Antibody designs against a DUF2007 domain-containing protein from Flavobacteriales bacterium

Target sequence: MNANWAIVYFSTSLHKITLVKSLLEGSEIDAIILNKQNSVYPSLNFEVNIELFVHSDNVIKAKHLIKKNQL

Starting antibody Fv, numbered sequentially along each chain: VH: EVQLVESGGGVVQPGGSLRLSCAVSGFTVSSASMHWVRQAPGKGLDWVSLISANGGKTYYADSVKGRFTISRDSSKNSLYLQMNSLRTEDTALYYCAKDLGLKSGSKSGAIAIWGQGTMVTVSS VL: DIQMTQSPSSLSASVGDRVTITCRASQSIYAFLNWYQQKPGKAPKLLIYVADRLQSGVPSRFSGSGSGTDFTLTISSLQPEDFATYYCQQSYSNPSTFGPGTKVDIK

All structures and effects described here are computed predictions, and real binding may differ.

Design 1. Q: Judge the variant with light alanine 31 to isoleucine, in CDR-L1: does predicted binding drop? A: No, it holds steady. Isoleucine rests against target Leu34 as alanine does, so the extra bulk seems to add little. Elsewhere, heavy Lys103 gains a backbone hydrogen bond to target Asp30 and heavy Lys107 a salt bridge with target Asp57, while light Arg53 loses its bond to the backbone of target Ile33. The starting design stays.

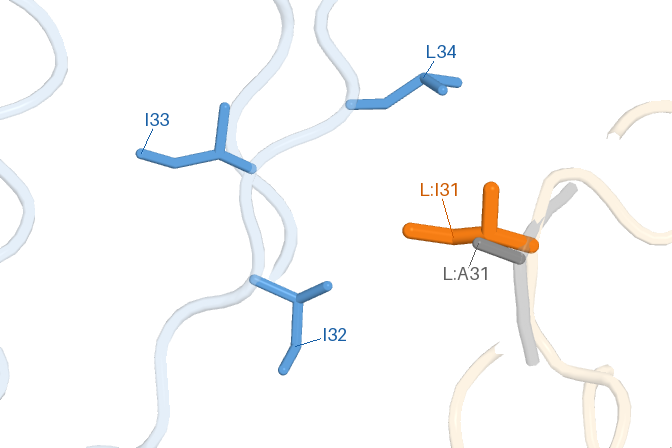
Light alanine 31 to isoleucine near target Ile32, Ile33 and Leu34, with the old side chain gray, the new one orange and target residues blue. In every panel, a dashed line is a polar contact in that particular model; the text goes by what most predictions agree on, which may be fewer bonds.

Design 2. Q: After light serine 91 to arginine, in CDR-L3, how well is this binder expected to bind? A: Probably about as well as before. Serine makes a backbone hydrogen bond to target Asn4, and arginine makes one to neighboring Trp5 instead. The exchange looks even, and the new positive charge finds no salt-bridge partner. The edit is not kept.

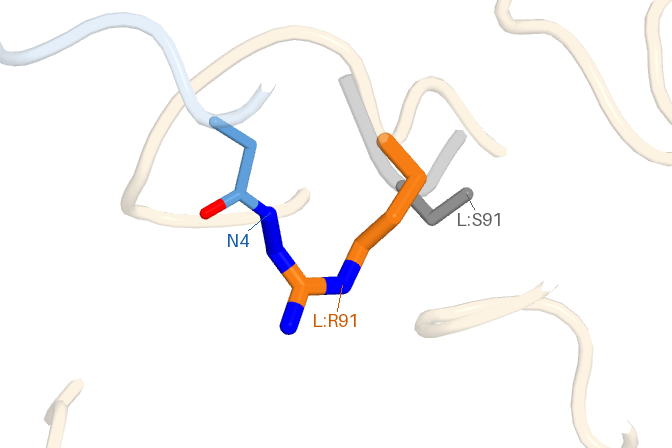
Light serine 91 to arginine, with target Asn4.

Design 3. Q: Would dropping light alanine 31 to proline from the panel mean missing a better binder? A: Yes, keep it; it is predicted to bind better. Proline still lies against target Leu34, while hydrogen bonds from heavy Leu102 to target Asp30 and from light Arg53 to target Ile33 disappear. The contacts do not explain the gain, though proline's ring may steady CDR-L1. This becomes the best design so far.

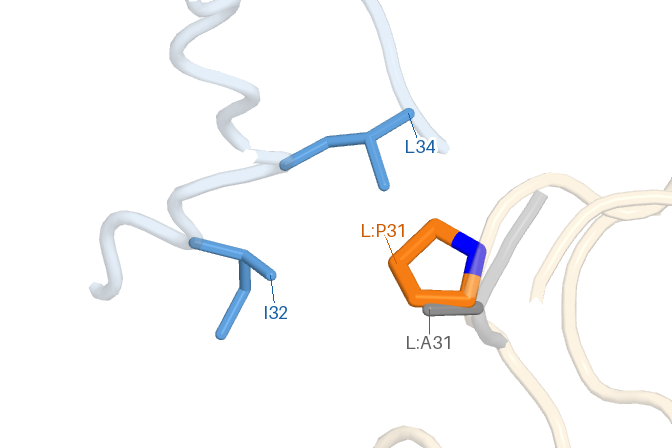
Light alanine 31 to proline, with target Ile32 and Leu34.

Design 4. Q: Judge light phenylalanine 32 to serine, in CDR-L1: does modelled binding drop? A: Yes, it drops. Phenylalanine covers target Trp5, Ile32 and Phe53, a hydrophobic patch on the strands. With serine, the antibody cannot be placed reliably on the target. A small polar side chain is probably a poor substitute for a ring on this surface. Light Phe32 stays.

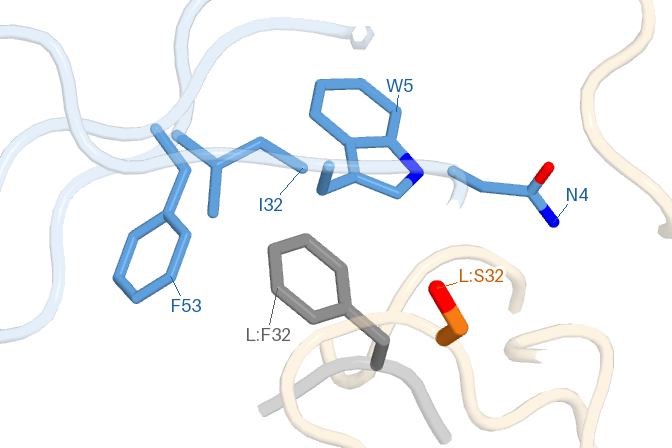
Light phenylalanine 32 to serine, with target Asn4, Trp5, Ile32 and Phe53.

Design 5. Q: After heavy serine 108 to isoleucine in CDR-H3 and light valine 50 to tyrosine in CDR-L2, how does predicted binding compare? A: It is probably far weaker. In the best design so far, heavy Ser108 only grazes target Trp5 and His55, and light Val50 brushes target Ile32. The variant has no dependable binding position. Either larger side chain might crowd the interface, but their effects cannot be separated. Neither is kept.

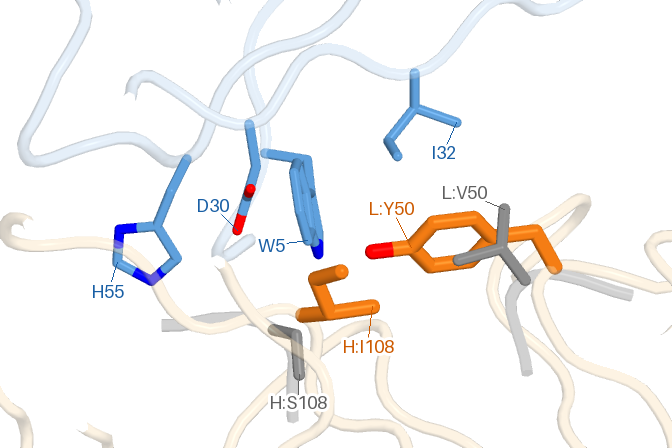
Heavy serine 108 to isoleucine and light valine 50 to tyrosine, with target Trp5, Asp30, Ile32 and His55.

Design 6. Q: Would leaving out heavy serine 104 to alanine, in CDR-H3, mean missing a better binder? A: No, it is expected to bind about the same. Neither residue keeps a lasting contact with the target, which may be why removing the hydroxyl matters little in this design. Serine stays.

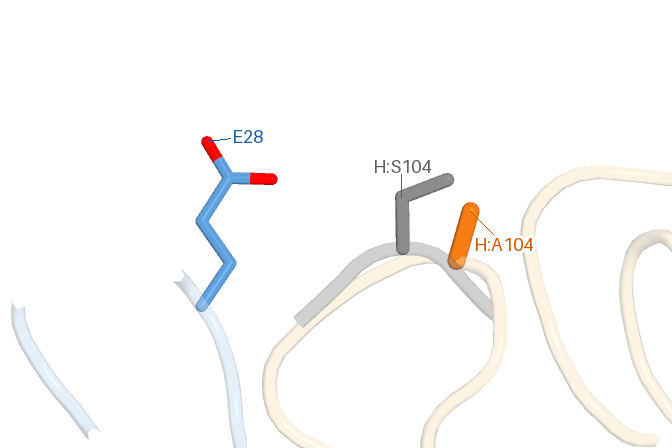
Heavy serine 104 to alanine, with target Glu28.

Design 7. Q: Judge heavy leucine 102 to histidine with heavy lysine 107 to leucine, both in CDR-H3: does predicted binding drop? A: No, it holds steady. Heavy Leu102 leans on target Asp30, which histidine only skims. At heavy 107, leucine preserves the backbone hydrogen bond to target His55 and lies against that residue, whereas lysine lies against target Asn4. Small gains and losses may cancel. Neither edit is kept.

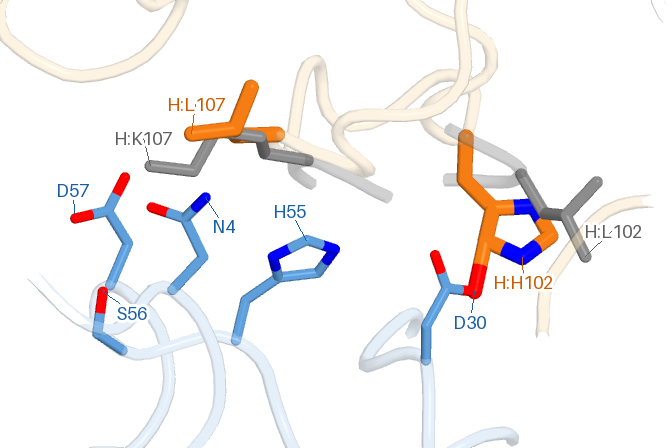
Heavy leucine 102 to histidine and lysine 107 to leucine, with target Asn4, Asp30, His55, Ser56 and Asp57.

Design 8. Q: After light phenylalanine 32 to leucine, how well is this binder predicted to bind? A: Probably far less well than before. Phenylalanine's fit against target Trp5, Ile32 and Phe53 gives way to an uncertain placement of the whole antibody. Leucine is hydrophobic too, so together with the serine result this suggests that the patch favors a broad, flat ring. The edit is discarded.

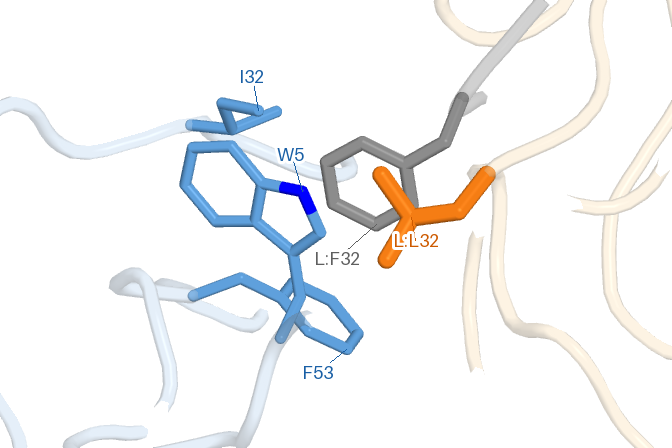
Light phenylalanine 32 to leucine, with target Trp5, Ile32 and Phe53.

Design 9. Q: Would dropping the pair light tyrosine 30 to phenylalanine, in CDR-L1, and light serine 91 to tryptophan mean missing a better binder? A: No, drop it; predicted binding declines. Beforehand, light Tyr30 sits against target Leu34 and Phe53, and light Ser91 just reaches target Asn4 and Trp5. Afterward, no trustworthy arrangement emerges. The lost hydroxyl at light 30 or the rigid bulk at light 91 could be responsible.

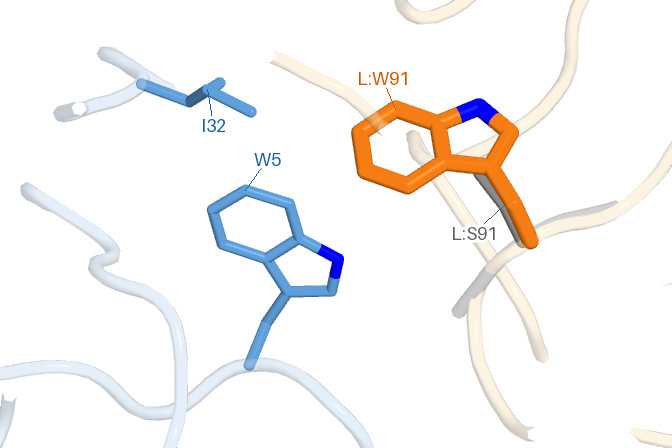
Light serine 91 to tryptophan, with target Trp5 and Ile32.

Design 10. Q: Judge heavy serine 106 to threonine, in CDR-H3, with light serine 91 to asparagine: does computed binding drop? A: No, it climbs sharply. Serine at heavy 106 hardly reaches target Asp30 and His55. Threonine nestles against both and hydrogen-bonds to Asp30 through backbone and side chain. Heavy Lys103 and Ser104 gain backbone bonds to Asp30 too, and Ser104 meets target Glu28. Light Asn91 turns a faint touch into a backbone bond to target Asn4. Threonine's branching may settle the loop around the acidic Asp30, though neither edit is tested alone. Both carry forward into the best design so far.

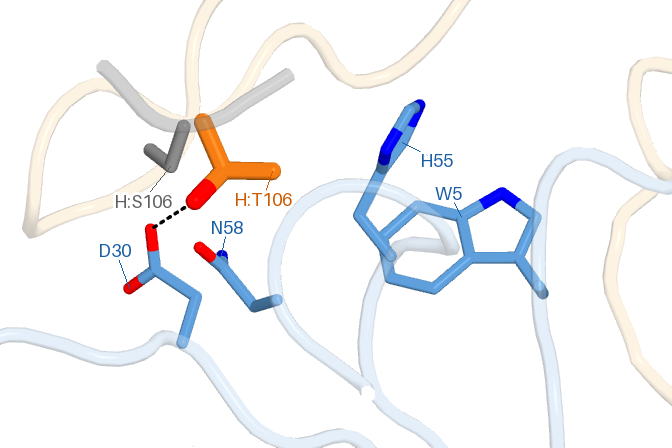
Heavy serine 106 to threonine, with target Trp5, Asp30, His55 and Asn58.

Design 11. Q: After light tyrosine 30 to isoleucine, how well is this binder expected to bind? A: Probably much less well. Tyrosine spans target Leu34 and Phe53, but the shorter isoleucine reaches only Phe53. Light Arg53 also comes near the like-charged target Lys21. Heavy Lys103 trades its bond to target Asp30 for contact with Glu28, heavy Ser104 leaves Glu28, and heavy Leu102 leaves target Trp5. Losing the ring's reach seems to shift the wider interface. Tyrosine stays.

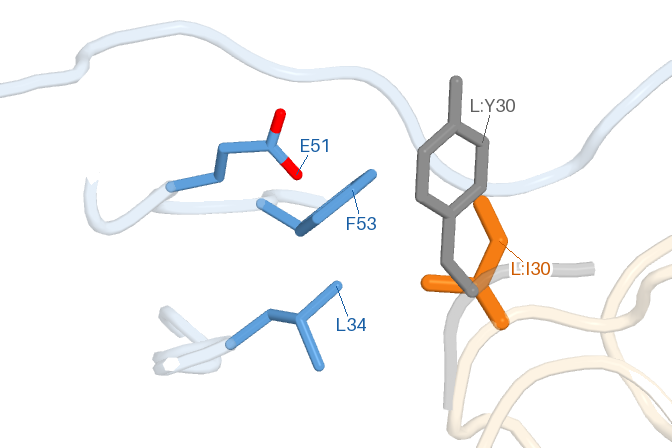
Light tyrosine 30 to isoleucine, with target Leu34, Glu51 and Phe53.

Design 12. Q: Would omitting heavy serine 104 to glycine mean missing a better binder? A: No, drop it; predicted binding falls steeply. Serine now contacts target Glu28 and makes a backbone hydrogen bond to Asp30, whereas glycine only grazes Glu28. Heavy Thr106 also loses a bond to Asp30, and light Ile2 leaves target Met1. Glycine's flexibility may loosen the loop. The harmless alanine in design 6 came before this position engaged the target.

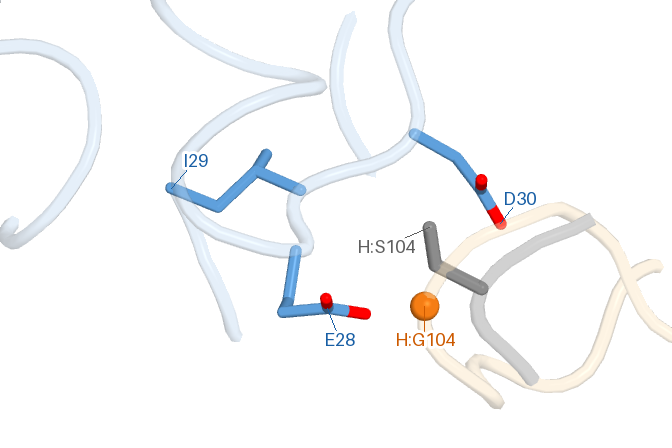
Heavy serine 104 to glycine, with target Glu28, Ile29 and Asp30.

Design 13. Q: Judge heavy threonine 106 to leucine with light proline 31 to phenylalanine: does modelled binding drop? A: Yes, it drops a long way, and the antibody's position becomes uncertain. Leucine has no hydroxyl to replace threonine's bond to target Asp30, and phenylalanine puts a large ring where proline meets target Leu34. Either could do the damage, and neither is kept.

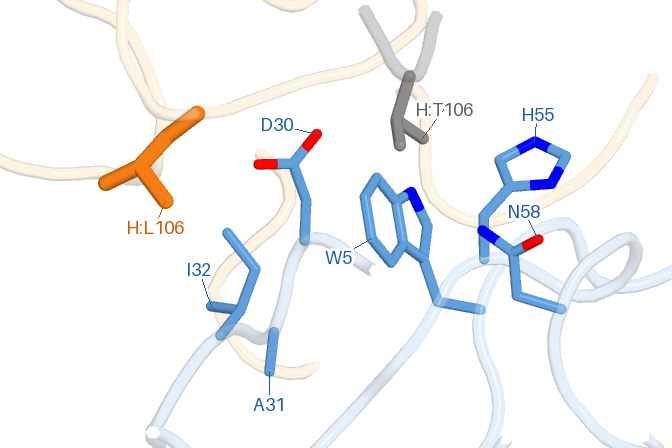
Heavy threonine 106 to leucine, with the variant laid onto the earlier design's pose beside target Trp5, Asp30, Ala31, Ile32, His55 and Asn58.

Design 14. Q: After heavy serine 104 to lysine and light phenylalanine 32 to methionine, how does predicted binding compare? A: It is probably far weaker. Lysine loses serine's backbone bond to target Asp30 and only brushes Glu28, forming no salt bridge despite their opposite charges. Methionine still meets target Trp5, Ile32 and Phe53, though perhaps less snugly than a ring, and light Ile2 loses target Met1. The cost cannot be assigned to one edit, and both are discarded.

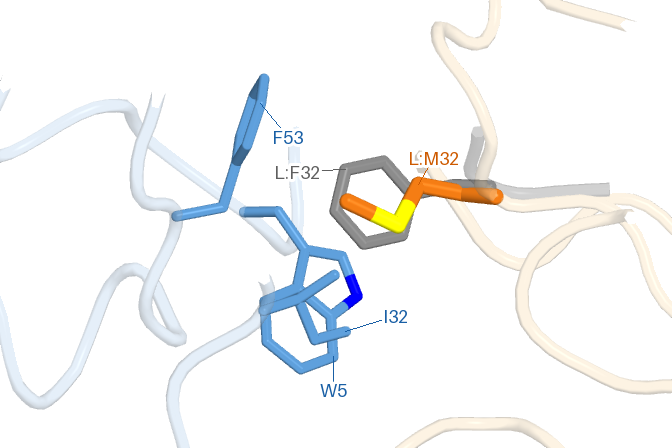
Light phenylalanine 32 to methionine, with target Trp5, Ile32 and Phe53.

Design 15. Q: Would dropping heavy glycine 101 to asparagine, in CDR-H3, mean missing a better binder? A: Yes, keep it; it is expected to bind better. Neither residue touches the target consistently, and contacts of heavy Leu102 with target Trp5 and light Ile2 with target Met1 are lost. The contacts leave the gain unexplained, although replacing glycine may stiffen the loop. This is now the best design so far.

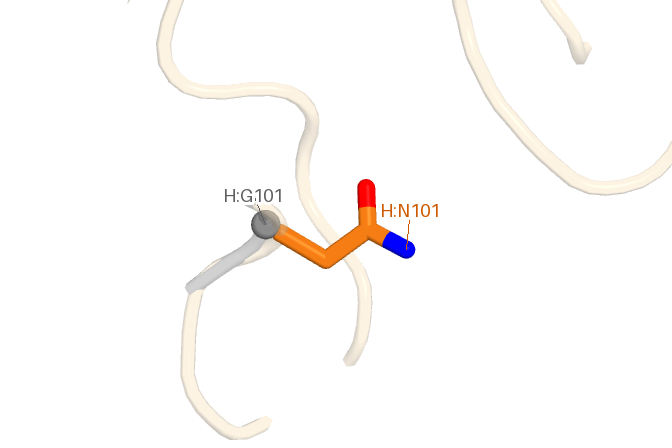
Heavy glycine 101 to asparagine, with no target residue close enough to be drawn.

Design 16. Q: Judge heavy lysine 107 to histidine with light tyrosine 92 to valine, in CDR-L3: does predicted binding drop? A: Yes, it drops sharply. Before the edits, heavy Lys107 lies along target His55 and forms a salt bridge with Asp57. Light Tyr92 covers target Ala3 and Trp5 and bonds backbone to backbone with Asn4. The variant cannot be positioned with confidence. Valine offers much less surface and histidine is mostly uncharged, so either may contribute. Neither is kept.

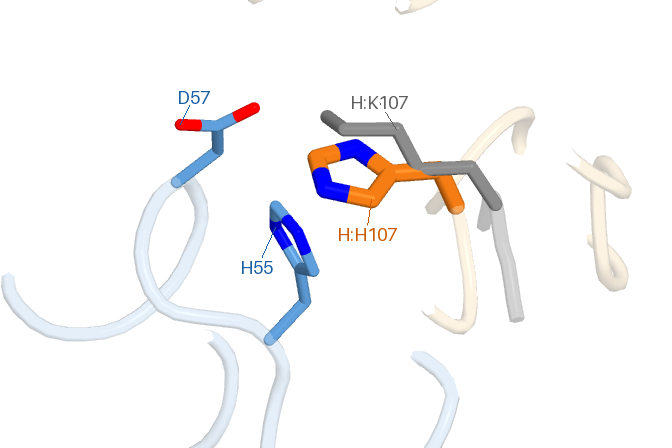
Heavy lysine 107 to histidine, with target His55 and Asp57.

Design 17. Q: After heavy lysine 107 to serine and light asparagine 91 back to serine, how well is this binder predicted to bind? A: Probably better than before. Heavy Ser107 gives up the salt bridge with target Asp57 and only skims target Trp5 and His55, but heavy Asn54 in CDR-H2 now hydrogen-bonds to Asp57. Light Ser91 keeps the backbone bond to target Asn4. The shorter side chain at heavy 107 may let CDR-H2 approach, though the edits are not separated. Both are kept.

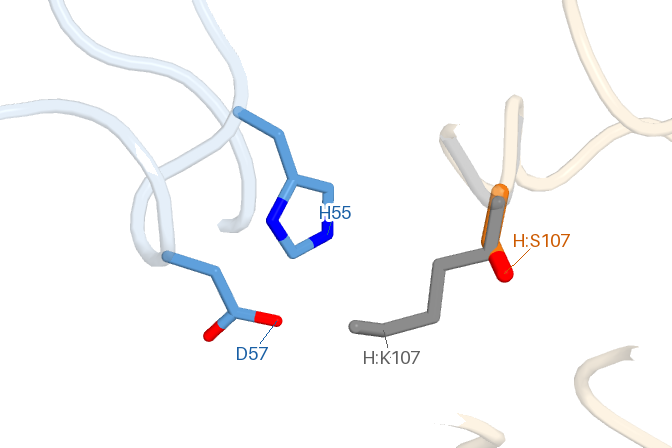
Heavy lysine 107 to serine, with target His55 and Asp57.

Design 17 is the best overall, with a confidently modelled interface and far better predicted binding than the start. It carries light Pro31 and heavy Asn101, Thr106 and Ser107, with light 91 back at serine.

Final sequence: VH: EVQLVESGGGVVQPGGSLRLSCAVSGFTVSSASMHWVRQAPGKGLDWVSLISANGGKTYYADSVKGRFTISRDSSKNSLYLQMNSLRTEDTALYYCAKDLNLKSGTSSGAIAIWGQGTMVTVSS VL: DIQMTQSPSSLSASVGDRVTITCRASQSIYPFLNWYQQKPGKAPKLLIYVADRLQSGVPSRFSGSGSGTDFTLTISSLQPEDFATYYCQQSYSNPSTFGPGTKVDIK

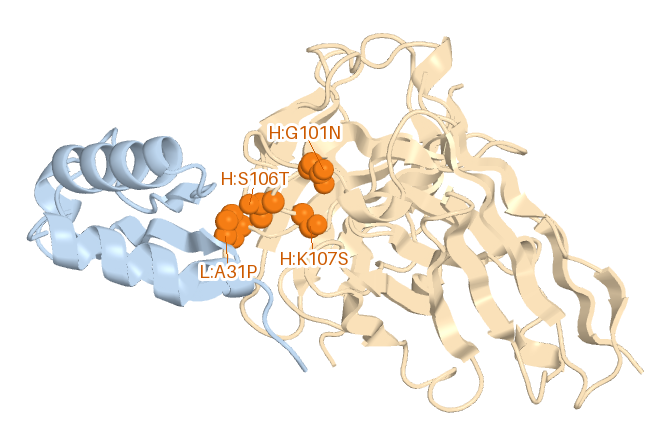
The whole final complex, with the target pale blue, the binder pale orange and side chains that differ from the start as orange spheres.

What does this target want from a binder? The predictions favor aromatic cover for its hydrophobic strands: light Phe32 on target Trp5, Ile32 and Phe53, and light Tyr30 on target Leu34 and Phe53, with proline between them at light 31. Light Tyr92 adds a ring against target Ala3 and Trp5, though it is never edited alone. Light Ser91, Tyr92 and Asn94 hold target Asn2 and Asn4 largely through backbone bonds, and light 91 accepts several polar side chains.

Around target Asp30, the predictions favor hydrogen bonds from CDR-H3, through the backbone at heavy 103, 104 and 106 and the hydroxyl of Thr106. Small polar residues suit heavy 104 and 106, and asparagine is preferred to glycine at heavy 101. A salt bridge to target Asp57 appears dispensable when heavy Asn54 bonds there.

The predictions argue against removing the ring at light 30 or 32 and against glycine at heavy 104. Bulkier residues at heavy 104, 106 and 108, light 50, and large rings at light 31 or 91 also warrant caution, but that evidence comes only from paired edits.